# Substitutions in a minibinder against an Ancylomarina hemerythrin-like protein

The target is a hemerythrin-like domain-containing protein from Ancylomarina.

Target sequence: MEFSYQAPEKKVETIETYKSWDLDKLMAYIEKQYHQKIKTDINELIPPIDKVVRVHGESHPHLPAVRNLFLQLVAELNEHIKKEETIFNLIDDIKVDDNILNFELSSLAGNHLAFESVFENISELTNQFTAPEGACRTYKLVYDLLRTFNEKLNHYRELEHDVLFEKIKK

Starting binder sequence: MNENEKYRFAYRVTYEIRSKKGVIKRTQHDIAVEDETEPLSEKELADRLTDQASKIYKRPMSVKILSAELIFEKKIR

Modelled complex:
């Protein structure tokens, strides 16, 4: 489905749309469509992850590891979002030193690569988010939610790397 | 055959920023770099962080790396 006709062109066209926005509009979009929704998705993921670990973790020992990696990611995402929103509030301050700003942007970019690395480990542990044959509904739901969350994080990273950070560091 | 492969790397660095009077701050940052052929050495990371700290504090500073972990490596061309 997502690899059907025009998927790469549609994504490229979307990037050009974001590039056309002024910085304030882009920042508000990121807060609403990524920061707020990421927090909601995390809250919806934790209970079913806890359940599958409780019910299946003894016979499926990779599930506790997946939960640990996801919780690590949650803590790092919360810190990333907090730092980013602080920067958003400071971006119009004429007293902000360019060197400080550029260093913080590099740090935000590093956070996104850390998120990708954590999810590569989760993907490996879950056999690319493929539930075992005969898995219960909650097991399958967790894998689908993790896969979808990873896709959202990838789009978030691309938007920030390709558009947001380029607009800020000018 | 151009085998000059370029990579994107990220490091998780825990370090101390120091003045002549001692440790000013202990902190951790994830740092991304692109277009590198090999990972940065600990010395290169310390040099970059020292340069940044000196610019931020507007005076000569030093940095002591407490730990540096390569957390991401991906070929980009």
């Amino acid at each position: 489905m997502e690899f059907s006709y025009q998927a790469p062109e549609k994504k490229v066209e979307t990037i050009e749309t974001y590039k056309s926005w002024d910085l304030d509009k882009l920042m508000a979009y990121i807060e609403k469509q990524y920061h707020q929704k990421i927090k909601t998705d995390i809250n919806e993921l934790i209970p079913p992850i806890d359940k599958v670990v409780r019910v299946h973790g003894e016979s499926h020992p990779h599930l506790p590891a997946v939960r640990n990696l996801f919780l690590q990611l949650v803590a790092e995402l919360n810190e990333h979002i907090k730092k980013e929103e602080t920067i958003f509030n400071l971006i119009d301050d004429i007293k902000v030193d360019d060197n400080i700003l550029n260093f913080e942007l590099s740090s935000l970019a590093g956070n996104h690569l850390a998120f990708e690395s954590v999810f590569e480990n989760i993907s490996e542990l879950t056999n690319q988010f493929t539930a075992p044959e005969g898995a219960c509904r909650t097991y399958k739901l967790v894998y689908d939610l993790l896969r979808t969350f990873n896709e959202k994080l990838n789009h978030y990273r691309e938007l920030e790397h390709d558009v947001l950070f380029e607009k800020i560091k000018k | 055959m151009n085998e000059n492969e370029k990579y994107r790397f990220a490091y998780r660095v825990t370090y101390e920023i120091r003045s002549k009077k001692g440790v000013i701050k202990r902190t951790q940052h994830d740092i991304a770099v692109e277009d590198e052929t090999e990972p940065l050495s600990e010395k290169e990371l310390a040099d970059r962080l020292t340069d940044q700290a000196s610019k931020i504090y507007k005076r000569p500073m030093s940095v002591k790396i407490l730990s540096a972990e390569l957390i991401f490596e991906k070929k980009i061309r």

All structures and binding outcomes described here are predictions from computed models, not measurements.

## I31L/F72K

In the starting binder, I31 on strand 2 only grazes target S106 and G110, while F72 on strand 3 rests against target L113 and E116. Predicted binding is improved with I31L/F72K, and both substitutions are carried forward. L31 reaches target F103, and K72 keeps the old contacts while adding a salt bridge to target E120. Elsewhere, binder R8 gains a hydrogen bond to target H161, and binder K74 comes near target R157. Either the new hydrophobic contact or the new charge pair could explain the gain.

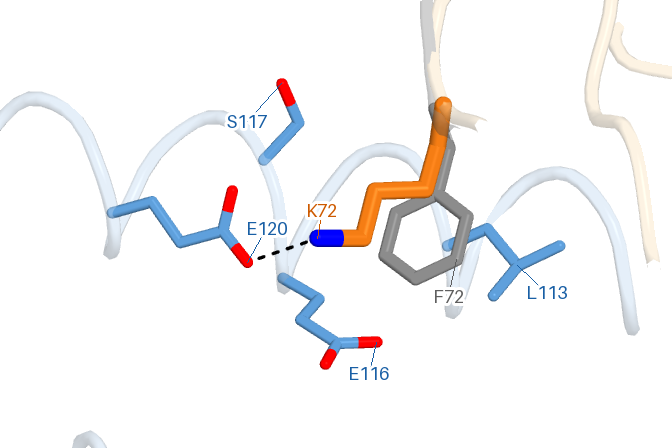
F72K beside target L113, E116, S117 and E120, with the old side chain in gray, the new one in orange and target residues in blue. Each close-up shows one of several predicted models, with close polar atoms joined by dashes; the text counts only contacts that most of the models share.

## R8A

Binder R8, on strand 1, lies against target L113 and H161 and hydrogen-bonds to the latter. Shortening it to alanine improves predicted binding, so R8A is kept. A8 loses H161 and only brushes L113, so these contacts do not explain the gain. One possibility is relief of repulsion, since R8 sits near the positively charged target R157 in the starting design.

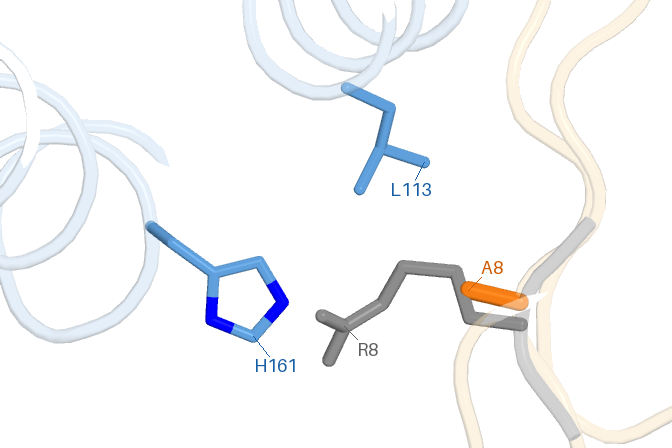
R8A with target L113 and H161.

## K74R

On strand 3, binder K74 contacts target L113 and forms a salt bridge with E116, close to the like charge of R157. With arginine here, predicted binding is reduced, and K74 stays. R74 has the same partners, and binder Q52 gains a hydrogen bond to the backbone of target N99. The contacts offer no clear reason for the loss.

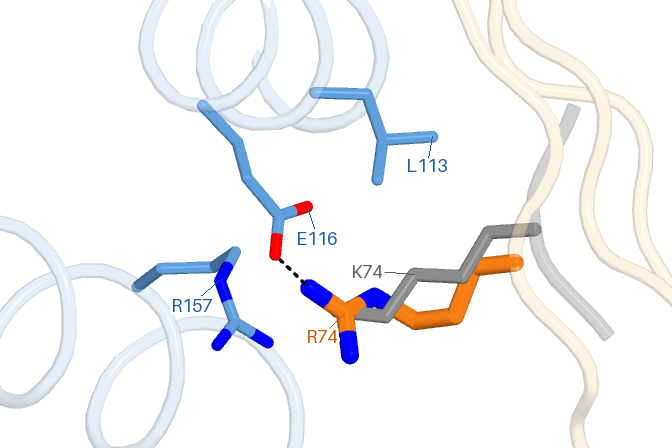
K74R with target L113, E116 and R157.

## L31F/K74R

This design pairs K74R with a substitution at binder L31, which now sits against target F103 and S107. Predicted binding is reduced relative to the best design so far, and neither change is kept. F31 trades both contacts for target S106, while R74 retains its salt bridge but leaves target L113. The aromatic ring may fit less well than leucine, although K74R alone already carries a penalty.

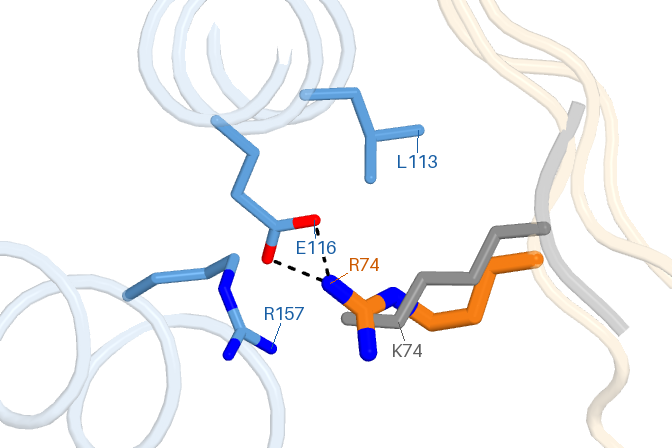
K74R in the L31F/K74R design, with target L113, E116 and R157.

## L31V/I56T

Two binder side chains shrink: L31, which contacts target F103 and S107, and I56 on helix 1, which lightly touches target I100. Predicted binding is greatly reduced, and the pair is discarded. V31 only skims target S106 and G110, much like the original isoleucine, while T56 keeps the marginal I100 contact. Losing F103 is a plausible cause, though the polar threonine may also contribute.

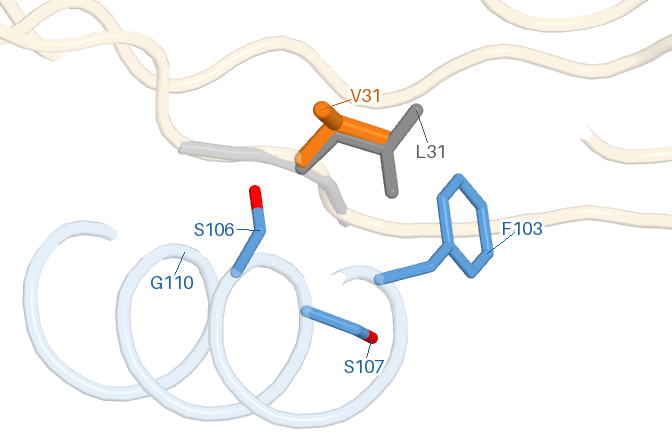
L31V with target F103, S106, S107 and G110.

## A10L

Binder A10, on strand 1, sets its methyl group against target L113. Leucine at this position greatly reduces predicted binding, so alanine is retained. The variant cannot be placed reliably on the target, leaving its contacts unknown. Because leucine is also hydrophobic, the likely problem is a lack of room.

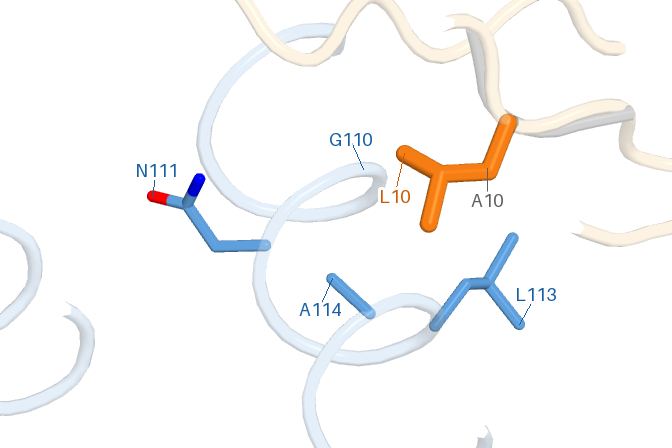
A10L laid onto the earlier design's pose, with target G110, N111, L113 and A114.

## D30Q/L31V

On strand 2, binder D30 contacts target G110 and N111, hydrogen-bonds to N111 and has a backbone hydrogen bond with S107. Its neighbor L31 meets target F103 and S107. D30Q/L31V greatly reduces predicted binding and is not adopted. Q30 loses the N111 hydrogen bond but keeps the other contacts, and V31 again falls short of F103. Both losses may matter, and their effects cannot be separated here.

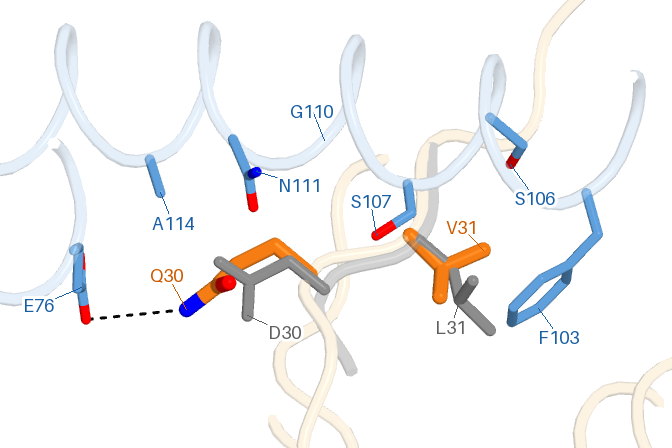
D30Q/L31V with nearby target residues, including F103, S107, G110 and N111.

## E34R

E34R reverses the charge of a binder strand 2 residue that hydrogen-bonds to target H161. The result is a large reduction in predicted binding, and E34 remains. R34 still hydrogen-bonds to H161 and also lies against it, so lost contacts are not the explanation. An added positive charge may be unfavorable in the region of target H161 and R157, which would be consistent with R8A.

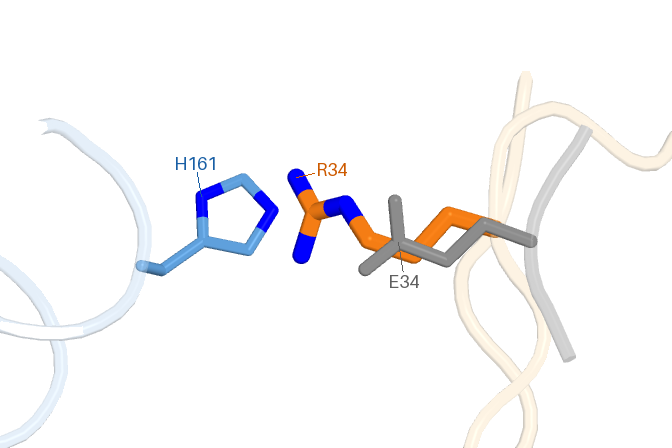
E34R with target H161.

## A10N

Asparagine replaces binder A10, putting a polar amide where a methyl group meets target L113. Predicted binding is sharply reduced, and the substitution is dropped. No dependable bound arrangement emerges. With both a polar and a hydrophobic replacement faring poorly, size is the simplest shared explanation.

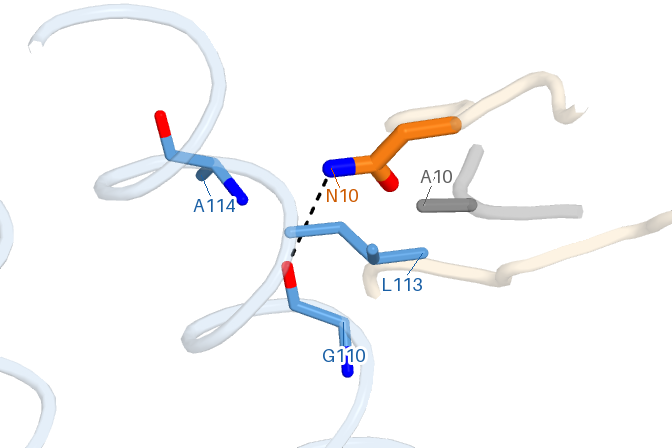
A10N with target G110, L113 and A114.

## A32H

Binder A32, on strand 2, nestles against target A109 and forms backbone hydrogen bonds with target S106, one of them directly between the two main chains. Histidine here greatly reduces predicted binding, so A32 is kept. The modeled complex is too uncertain to assign contacts. Where two backbones approach this closely, an imidazole ring probably cannot fit.

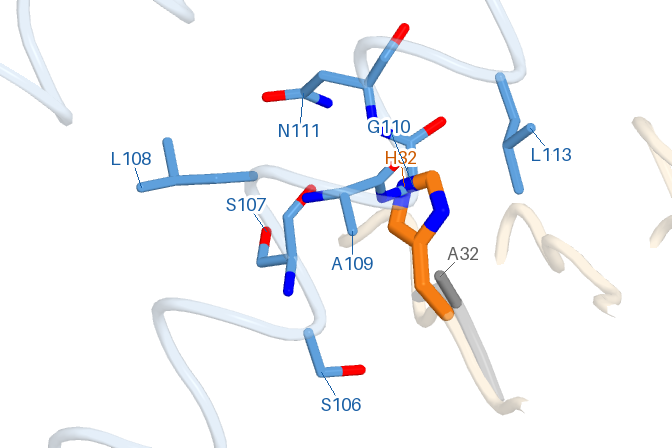
A32H laid onto the earlier design's pose, with target residues including S106, A109 and G110.

## V33I/I56M

Binder V33, on strand 2, has no consistent contact with the target, and I56 only grazes target I100. V33I/I56M improves predicted binding and becomes the best design so far. Neither new side chain engages the target steadily, so the contacts do not account for the gain. Better packing within the binder is possible, but neither substitution can be credited alone.

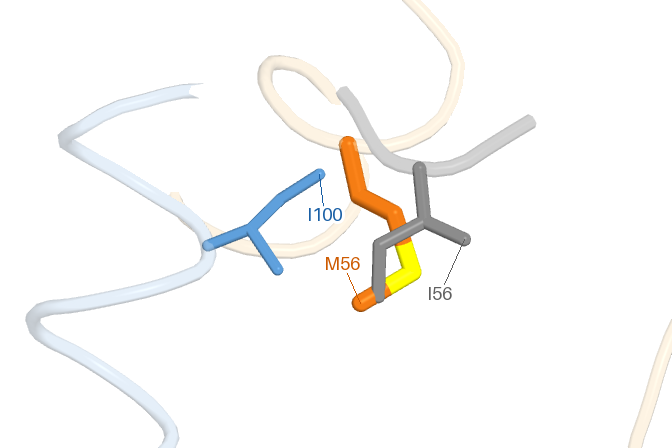
I56M with target I100.

## L31F/K74R with I33 and M56 present

L31F/K74R returns on the updated binder, where L31 contacts target F103 and S107, and K74 contacts target L113 and pairs with E116. Predicted binding is greatly reduced this time, and the pair is again set aside. F31 once more exchanges its partners for target S106, while R74 keeps L113 and the salt bridge but fits less closely against E116. The repeated loss of F103 suggests that leucine's shape suits position 31, although L31F is not isolated.

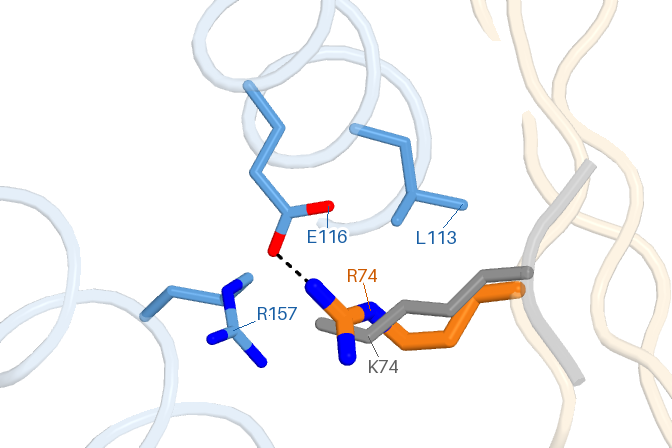
K74R in this L31F/K74R design, with target L113, E116 and R157.

## H29I

Binder H29, on strand 2, leans against target F103. Predicted binding is improved by isoleucine, and H29I is carried forward. I29 holds F103 and adds target S107, while binder L31 gains target S106. A branched hydrophobic side chain probably complements the phenyl ring better than polar histidine does, and isoleucine's preference for strands may also help.

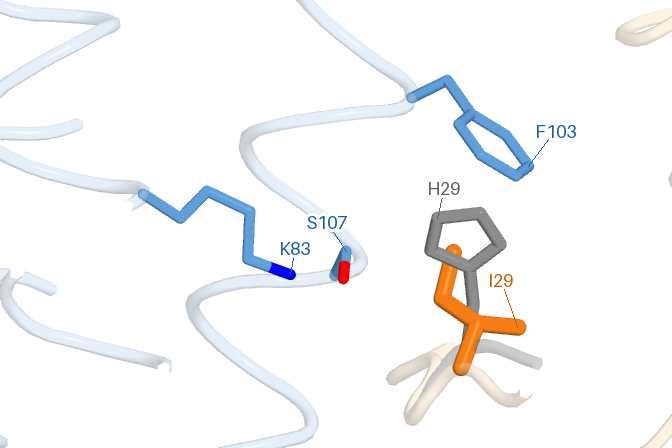
H29I with target K83, F103 and S107.

## I17V/K74R

Binder I17, on strand 1, makes no lasting target contact, whereas K74 touches target L113 and pairs with E116 near R157. With I17V/K74R, predicted binding is essentially unchanged, and the best design so far stands. V17 likewise has no steady partner, and R74 reproduces the lysine's contacts. The earlier cost of arginine may depend on the surrounding sequence or be offset by I17V.

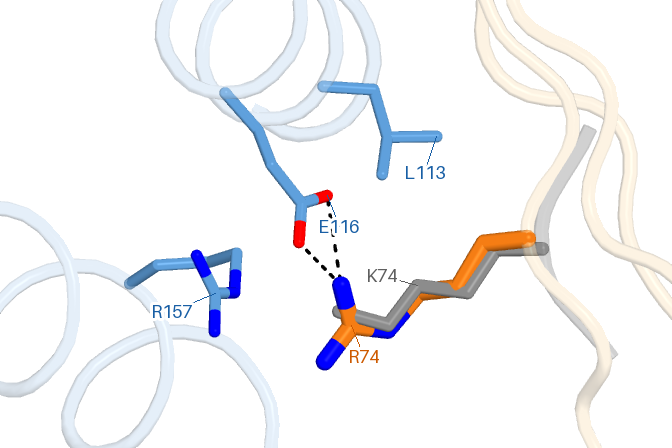
K74R in the I17V/K74R design, with target L113, E116 and R157.

## R12N

From strand 1, binder R12 forms a salt bridge with target E76. Changing it to asparagine reduces predicted binding, so R12 stays. N12 has no stable target contact, and binder I71 loses its backbone hydrogen bond with target S117. New interactions of binder K72 with target E116 and binder K74 with target R157 apparently do not compensate. Asparagine seems to lack both the reach and the charge to engage E76.

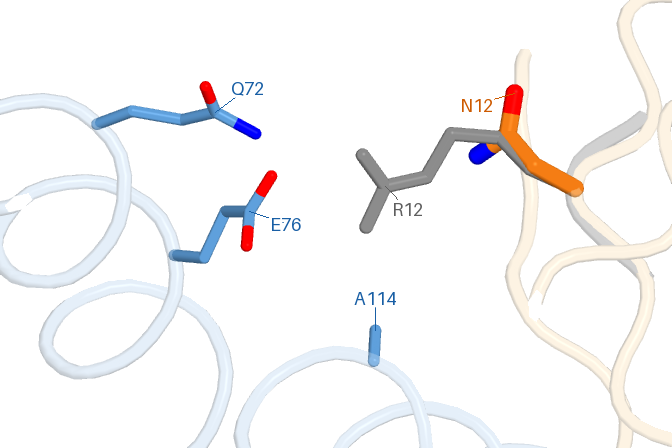
R12N with target Q72, E76 and A114.

## L31R

In the best design so far, binder L31 contacts target F103, S106 and S107. Predicted binding is reduced with L31R, and leucine is retained. R31 keeps F103 and S106 and adds a hydrogen bond to S106, but loses S107. That bond probably does not repay the lost contact and the cost of placing a charge in a partly hydrophobic site.

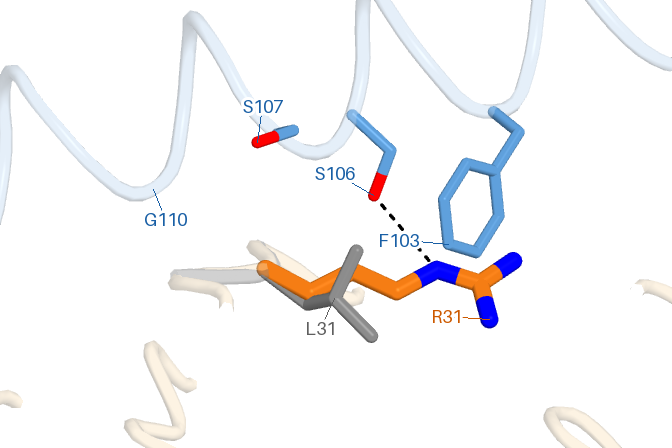
L31R with target F103, S106, S107 and G110.

## A10D/K55Q

Binder A10 abuts target L113, and K55 on helix 1 makes only glancing contact with target N99. A10D/K55Q leaves predicted binding greatly reduced, and neither substitution is kept. The binder's position on the target becomes uncertain. A10D is the likelier cause, since the other larger residues at position 10 behave similarly, but a contribution from K55Q cannot be excluded.

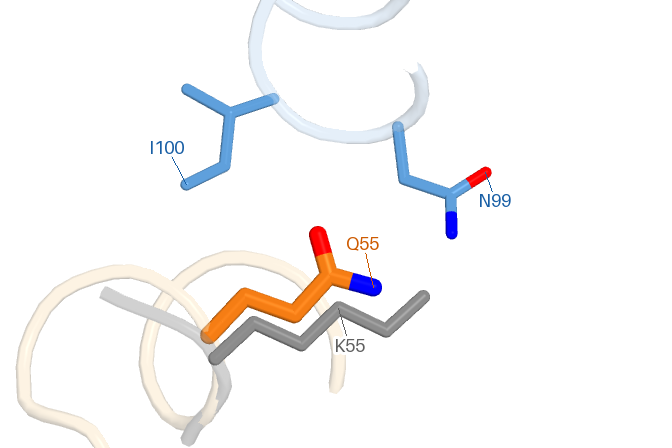
K55Q laid onto the earlier design's pose, with target N99 and I100.

## R8A/H29I/I31L/V33I/I56M/F72K

The best design overall combines these six substitutions. Its predicted binding is greatly improved over the starting binder, and its interface is modeled with confidence.

Final binder sequence: MNENEKYAFAYRVTYEIRSKKGVIKRTQIDLAIEDETEPLSEKELADRLTDQASKMYKRPMSVKILSAELIKEKKIR

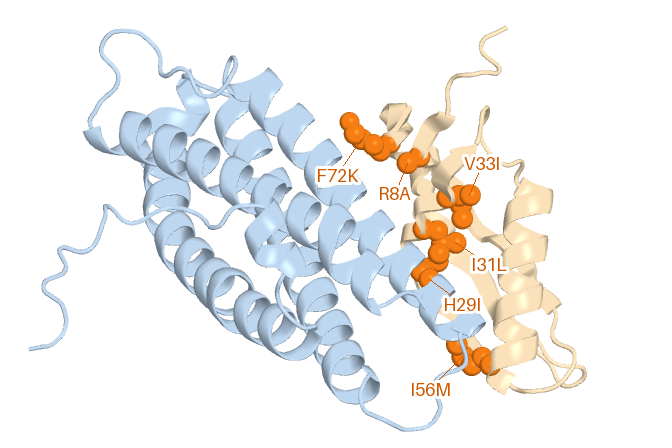
The whole final complex, with the target in pale blue, the binder in pale orange and side chains that differ from the start as orange spheres.

## What the predictions favor

Around target F103, the predictions favor aliphatic side chains on binder strand 2, namely I29 and L31, supported by L49 and Q52 from the helix. Binder positions 10 and 32 appear to need a residue as small as alanine to fit against target L113 and A109, respectively. Binder I71 adds contact with target A114 and a backbone hydrogen bond with S117.

Polar pairs complete the modeled interface. Binder D30 and E34 hydrogen-bond to target N111 and H161, and binder R12, K72 and K74 form salt bridges with target E76, E120 and E116, respectively.

Positive charge thus seems most useful opposite an acidic partner: alanine is favored over arginine at binder position 8, glutamate is favored over it at 34, and arginine offers no advantage over lysine at 74. The predictions also argue against enlarging binder A10 or A32, giving up the R12 salt bridge, or replacing L31 with arginine. Valine or phenylalanine at 31 and glutamine at 30 look unfavorable too, though that evidence comes only from paired substitutions.